User: A methionine sits among greasy and acidic side chains on the helical surface of this Pseudomonas Hpt domain-containing protein, and a nanobody is modelled against it.

Target: MAGDIDLTSLEQLSRGDTASLQSLLQDLAASNEQDMARLMQLFTQHDVTGLADLAHRVKGGARIIKAQRLIQACEALESACAGLNSAVLTEAVDGLQQAMEQLEQQLAVNLI

Starting nanobody: QVQLVESGGGLVQAGGSLRLSCAASGRTYSIRSMGWFRQAPGKEREIVGAIRFIGGRTYYADSVRGRVTISRDYAQNTVYLQMNSLKPEDTAVYYCAASGPGKGLMILSESDVNYWGQGTQVTVSS

Computed backbone of the complex, before any changes:
């Protein structure tokens, strides 16, 4: 499965410098891990407003790095948070976790 | 840090049932999946099954399929292994396992595990 992020765009953001690219990838990996932990906390607490807020914030970052699968998972969670169906909410949270785990793997492959 | 504590092991007659529990403590928000392994005397430790913490998707090894059920209780950070129709071949030390950051999407082998419990003995008499 092709990775979700566009590494060419990241190389441009880092001005083509290998050390700067590594630092950016490390920051993205740390942020992604923190967001996955926060997702679990909010889901366990049944904090639907918090889930919608997290999805909105993660979507913003995902658009910057052009992570389309992550964007779509965030949109699904935002939509599920607006509804009343707990099964749809659970599926959307699971889907976002999967997208975050896929991003985690792509970042890990590109870190030295 | 995540600590895992198993309970519910013991002696049971063949054909009987037993429910194991595994309580997680510490940084439990980092757990992605939990599962159960077992090790019979003289054998390698093998997976019994696993469950994703969010969504509850399960995996079961073929050797136990249809006889075991894994479930979880988010509020208590606890995973259960319900075993039915027990056979003497199910005699083993049963270990709780958990995965988190840096591991695969689901526990399918020991390489997917970040944290292990101490194990609980299950003995099935004929």
């Amino acid at each position: 499965m092709a990775g979700d992020i566009d590494l060419t765009s990241l190389e441009q953001l880092s001005r083509g410098d290998t050390a700067s690219l590594q630092s950016l990838l490390q920051d993205l990996a740390a942020s992604n891990e923190q967001d996955m932990a926060r997702l679990m906390q909010l889901f366990t607490q049944h904090d639907v407003t918090g889930l919608a807020d997290l999805a909105h914030r993660v979507k913003g970052g995902a658009r910057i790095i052009k992570a389309q699968r992550l964007i779509q998972a965030c949109e699904a969670l935002e939509s599920a948070c607006a509804g009343l169906n707990s099964a749809v909410l659970t599926e959307a949270v699971d889907g976002l976790q999967q997208a975050m785990e896929q991003l985690e793997q792509q970042l890990a492959v590109n870190l030295i | 840090q995540v600590q895992l504590v198993e309970s519910g092991g013991g002696l049971v007659q063949a054909g009987g049932s037993l429910r194991l529990s595994c309580a997680a403590s510490g940084r439990t928000y980092s757990i992605r999946s939990m599962g159960w392994f077992r090790q019979a005397p003289g054998k390698e430790r093998e997976i019994v099954g696993a469950i994703r913490f969010i969504g509850g998707r399960t995996y079961y090894a073929d050797s136990v399929r249809g006889r075991v059920t894994i479930s979880r209780d988010y509020a208590q950070n606890t995973v259960y292994l319900q075993m039915n129709s027990l056979k003497p071949e199910d005699t083993a030390v049963y270990y709780c396992a958990a995965s988190g950051p840096g591991k695969g999407l689901m526990i399918l082998s020991e390489s997917d595990v970040n944290y292990w419990g101490q194990g609980t003995q299950v003995t099935v008499s004929s």

How should I read what follows?

Model: Every structure and outcome here is a computed prediction, untested by experiment. Numbering runs sequentially along each chain, not by an antibody scheme. Each mutant is compared with the parent, the best design so far.

User: The nanobody's Leu105, in CDR3, rests against the target's Glu101. Briefly: L105R and binding?

Model: Predicted to impair it, so the parent stays. Arginine beside glutamate looks attractive, but this mutant has no reliable pose from which to read an explanation.

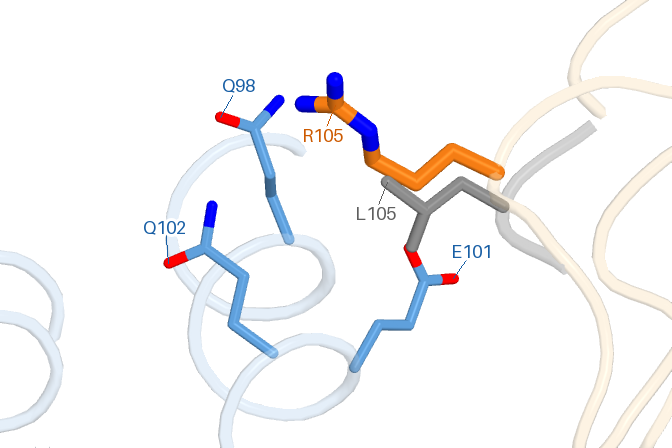
L105R near the target's Gln98, Glu101 and Gln102, with the old side chain gray, the new one orange and target residues blue. Only one of the repeated predictions is pictured each time, with dashes for its possible hydrogen bonds; the text follows the consensus of the predictions, so the two can differ.

User: Ile54 in CDR2 nestles among the target's Met40, Phe43, Val93 and Asp94. Is it true that I54T would leave binding unaffected?

Model: No, predicted binding drops sharply, and no convincing pose remains. Threonine is also branched, but smaller and more polar, so it probably covers this largely hydrophobic patch poorly.

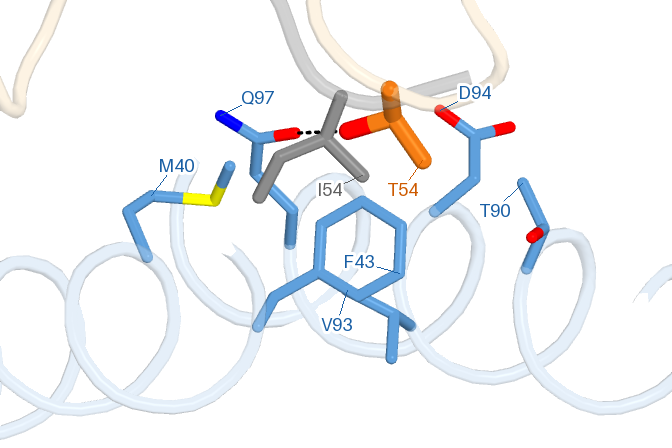
I54T with the target's Met40, Phe43, Val93 and Asp94.

User: Gly55, next along CDR2, grazes the target's Thr90. Quick sanity check on G55S: gain, loss, or wash?

Model: A predicted gain, and this becomes the parent. Ser55 brushes the target's Thr90 and Asp94, while the nanobody's framework Tyr74 picks up the target's Thr44. Serine is less flexible than glycine and may steady the loop.

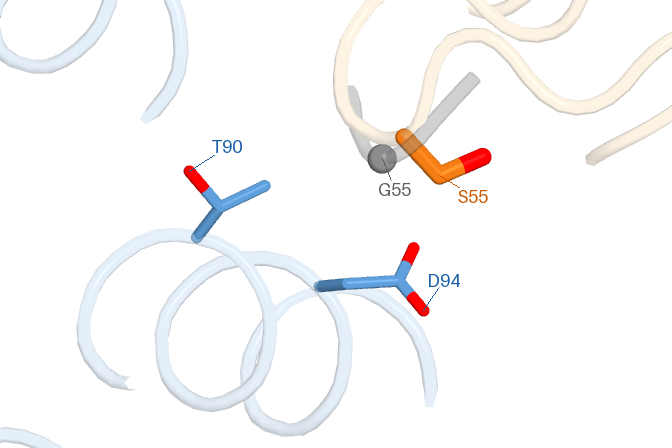
G55S beside the target's Thr90 and Asp94.

User: Phe53 in CDR2 skims the target's Met40. In CDR3, Gly104 skims its Glu101, and Leu105 now lies against its Gln97, Gln98 and Glu101. What does F53I+G104S+L105R do to binding?

Model: It is predicted to impair it badly, so the parent stays. The mutant cannot be placed with confidence, and no single mutation can be blamed.

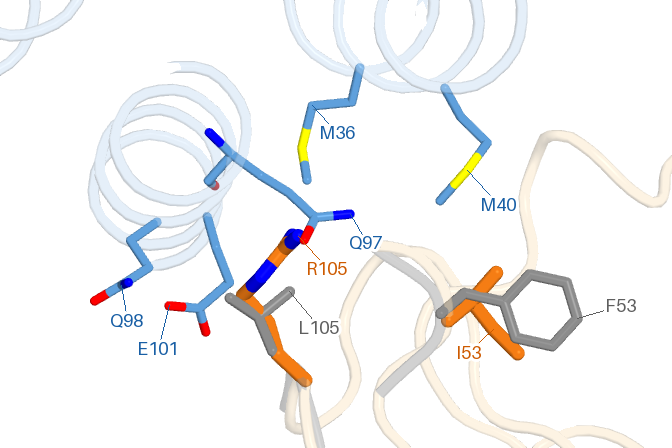
L105R and F53I laid onto the parent's pose, near the target's Met40, Gln97 and Glu101.

User: In CDR1, Tyr29 covers the target's Ala37 and Met40, while Arg32 leans on its Met36 and pairs with its Glu104. Ile54 fills its patch, now including the target's Gln97. Would Y29W+R32Q+I54L leave binding unaffected?

Model: No, computed binding falls steeply, with no dependable pose. A larger ring, a lost charge and altered branching arrive together, so their effects cannot be separated.

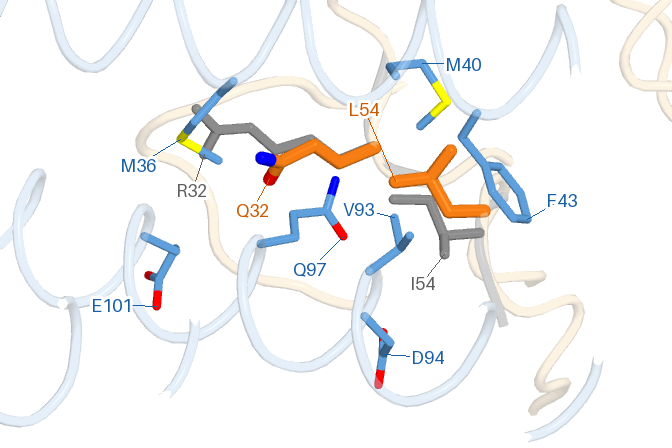
I54L and R32Q laid onto the parent's pose, near the target's Met36, Met40, Phe43 and Glu101.

User: Tyr29 and Phe53 both meet the target's Met40, and Leu105 lies along its Gln97, Gln98 and Glu101. Y29F+F53I+L105Q: gain, loss, or wash?

Model: A predicted loss. Phe29 meets the target's Met40 and Gln41, Ile53 only skims Met40, and Gln105 touches Gln98 and hydrogen-bonds to Glu101. The nanobody's Arg32 and Arg52 also gain contact with Glu101, but its Pro101 leaves the target's Glu33. These mixed changes don't clearly explain the loss.

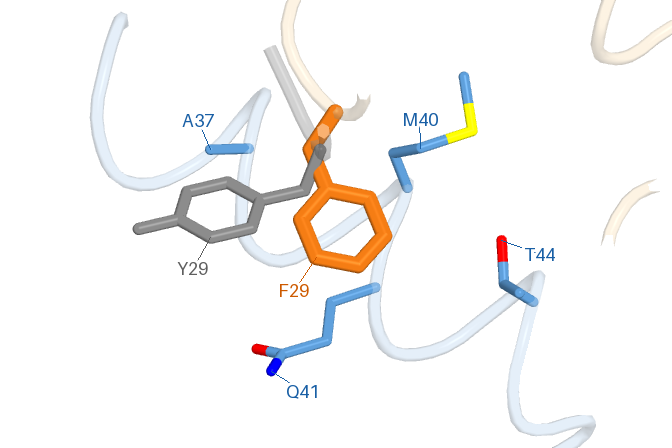
Y29F with the target's Ala37, Met40, Gln41 and Thr44.

User: Tyr29 sits over the target's Ala37 and Met40, Ile54 occupies the hydrophobic patch, and Ser55 brushes the target's Thr90 and Asp94. Briefly: Y29E+I54Y+S55N and binding?

Model: Predicted to be much weaker, without a trustworthy pose. Added negative charge near an acidic surface, or a ring crowding the patch, could be responsible, but neither is isolated.

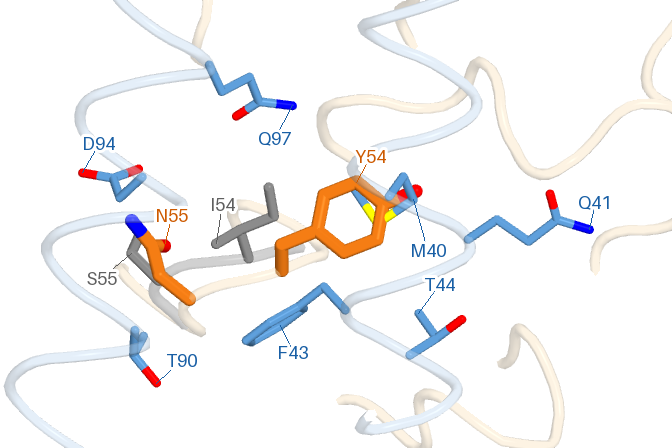
I54Y and S55N laid onto the parent's pose, near the target's Met40, Phe43, Thr90 and Asp94.

User: Phe53 still skims the target's Met40, Leu105 lies along its Gln97, Gln98 and Glu101, and Leu108 in CDR3 makes no lasting contact. Is it true that F53I+L105R+L108R would leave binding unaffected?

Model: No, predicted binding rises, and all three mutations carry forward. Ile53 settles against Met40, Arg105 forms a salt bridge with Glu101, and Arg108 stays clear. The nanobody's Arg32 gains contact with Glu101, and its Arg52 trades a salt bridge with the target's Asp94 for one with Glu101.

Extra positive charge plausibly suits this acidic surface. Yet L105R fared worse both alone and in F53I+G104S+L105R, so context seems to matter, and the credit belongs to the combination.

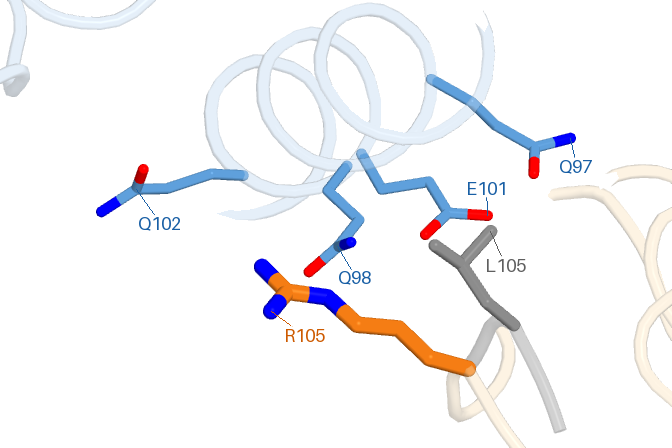
L105R with the target's Gln97, Gln98, Glu101 and Gln102.

User: Arg57 in CDR2 forms a salt bridge with the target's Asp94. Quick check on R57Q: gain, loss, or wash?

Model: A loss, as modelled. Gln57 keeps no regular contact with the target, probably because a shorter, neutral side chain cannot replace the ion pair.

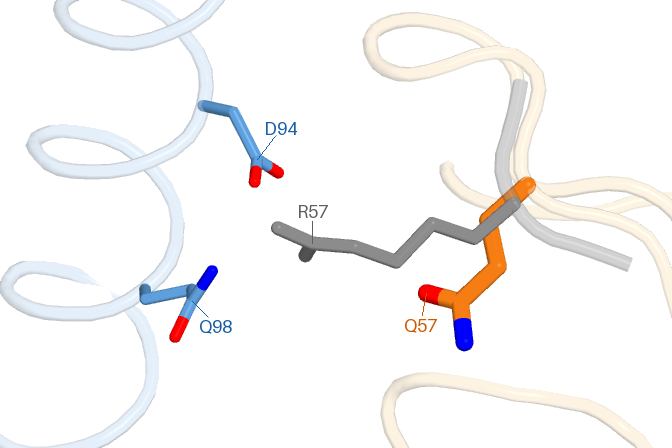
R57Q near the target's Asp94 and Gln98.

User: Arg32 lies against the target's Met36 and now bridges both its Glu101 and Glu104. How does R32M affect binding?

Model: Predicted binding suffers greatly. The pose shifts, putting Met32 against the target's Gln97, Gln98 and Glu101. The nanobody's Arg27 and Tyr29 reach the target's Glu33, but Tyr29 leaves Gln41, and Arg52 loses its bonds to Gln97 and Glu101. Methionine is long but uncharged, which suggests the salt bridges help hold the nanobody in position.

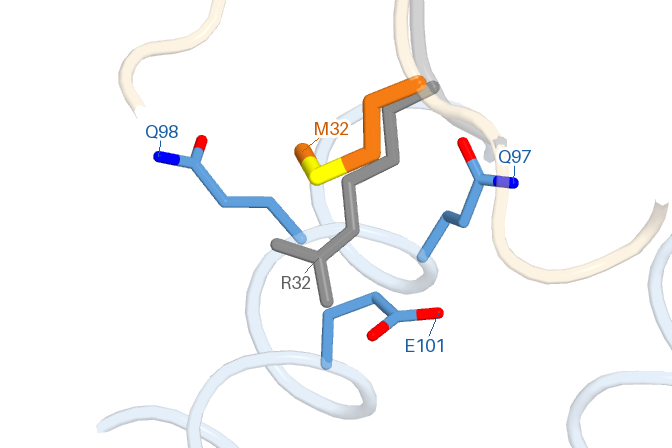
R32M near the target's Gln97, Gln98 and Glu101, with the parent laid onto the new pose.

User: Ile31 in CDR1 only grazes the target's Met40. Would I31F leave binding unaffected?

Model: No, binding is expected to drop. Phe31 also just grazes Met40, so the ring adds no evident packing. The contacts don't explain the decline.

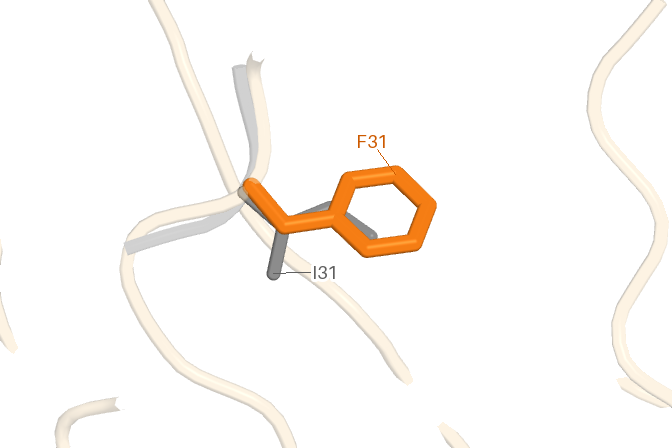
I31F, with no target residue close enough to be drawn.

User: Ile54 touches the target's Met40, Phe43, Val93, Asp94 and Gln97. I54F: gain, loss, or wash?

Model: A large predicted loss, with the pose left uncertain. Phenylalanine is hydrophobic but flat and bulky. Taken with threonine's result, this suggests the patch selects for size and shape as well as greasiness.

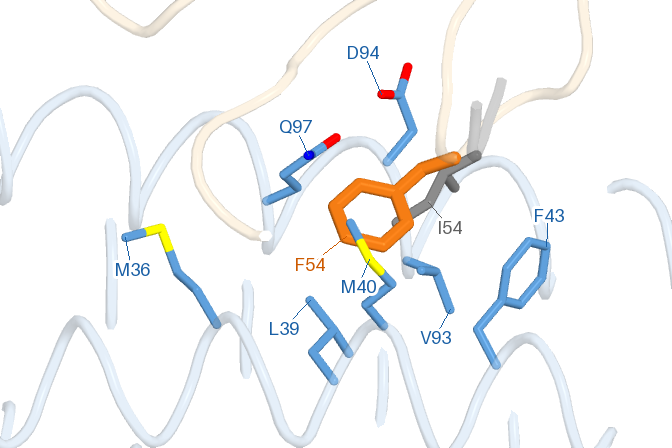
I54F among the target's Met40, Phe43, Val93 and Gln97.

User: Thr28 in CDR1 has no persistent contact with the target. Briefly: T28I and binding?

Model: Predicted to improve it, giving a new parent. Ile28 stays off the target too, so contacts don't account for the gain. An effect on the loop's shape is possible, but that is a guess.

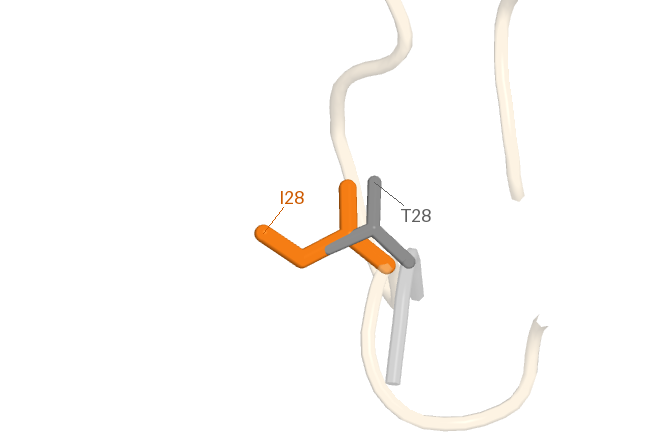
T28I, with no target residue near enough to be drawn.

User: Tyr29 spreads across the target's Ala37, Met40 and Gln41. Is it true that Y29S would leave binding unaffected?

Model: No, predicted binding drops a long way. Ser29 retains only Ala37. It offers a hydroxyl but no ring, and probably cannot span this stretch of helix.

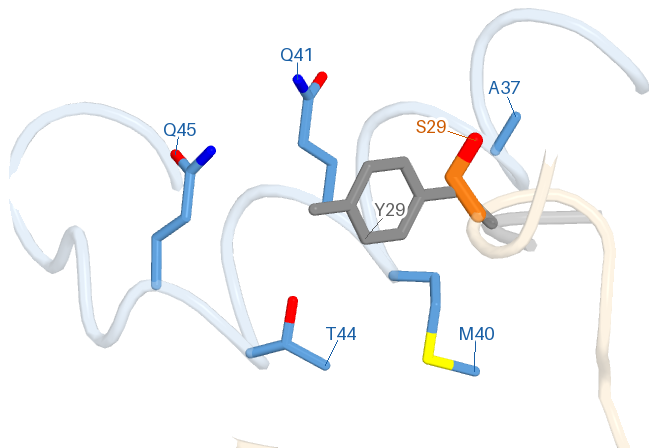
Y29S facing the target's Ala37, Met40 and Gln41.

User: Arg32 still touches the target's Met36 and pairs with its Glu101 and Glu104. Sanity check on R32S: gain, loss, or wash?

Model: A heavy computed loss. Ser32 merely brushes the target's Gln97 and Glu101. The nanobody's Arg52 regains the target's Asp94, while its Pro101 loses Glu33. As with methionine, both salt bridges at this position vanish, which likely explains much of the drop.

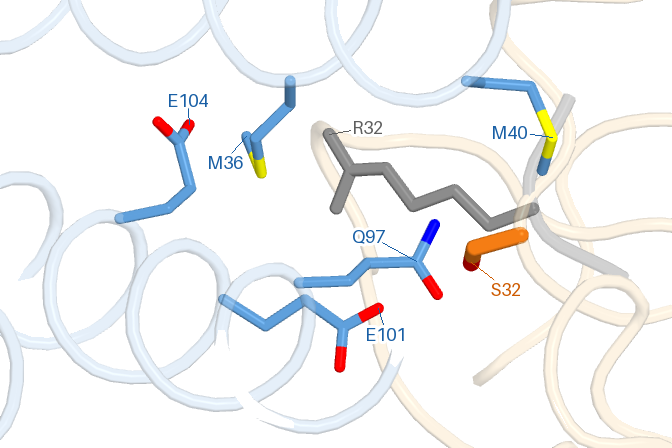
R32S with the target's Met36, Gln97, Glu101 and Glu104.

User: Arg27 in CDR1 makes no consistent contact with the target. What about R27A and binding?

Model: Essentially no predicted effect, so the parent stays. Ala27 doesn't engage the target either, and there was apparently little interaction to lose.

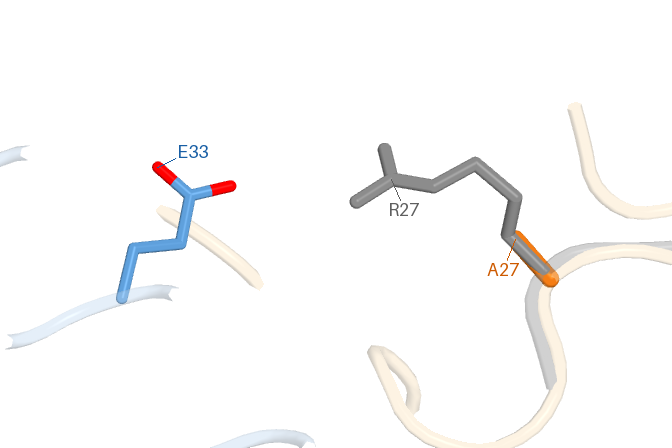
R27A near the target's Glu33.

User: Which design comes out best, and what does this target want?

Model: The best carries T28I+F53I+G55S+L105R+L108R. It has a confidently modelled interface and is predicted to bind far better than the start.

Final nanobody: QVQLVESGGGLVQAGGSLRLSCAASGRIYSIRSMGWFRQAPGKEREIVGAIRIISGRTYYADSVRGRVTISRDYAQNTVYLQMNSLKPEDTAVYYCAASGPGKGRMIRSESDVNYWGQGTQVTVSS

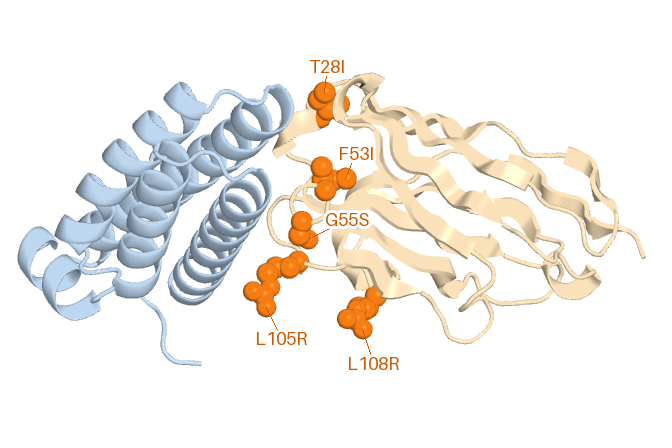
The whole final complex, with the target pale blue, the nanobody pale orange and side chains that differ from the start as orange spheres.

The predictions favor hydrophobic cover around the target's Met40. That means a compact isoleucine at nanobody position 54, against Met40, Phe43 and Val93, and a broad ring like Tyr29 across Ala37, Met40 and Gln41. The nanobody's Ile53 adds packing against Met40, Tyr74 covers Phe43 and Thr44, and the small Ser55 sits against Asp94.

Alongside, they favor long, positive side chains facing the target's acids: Arg32 for Glu101 and Glu104, Arg52 for Glu101 and Gln97, and Arg57, which paired with Asp94 in an earlier parent. From CDR3, Pro101 meets the target's Glu33, and the backbone of Gly102 hydrogen-bonds to its Glu104. Isoleucine is preferred to threonine at position 28 for unclear reasons, and Arg105 and Arg108 are supported only together with Ile53.

They argue against polar or bulky replacements for the nanobody's Ile54, shrinking Tyr29, putting a ring at position 31, and removing the charge from Arg32 or Arg57.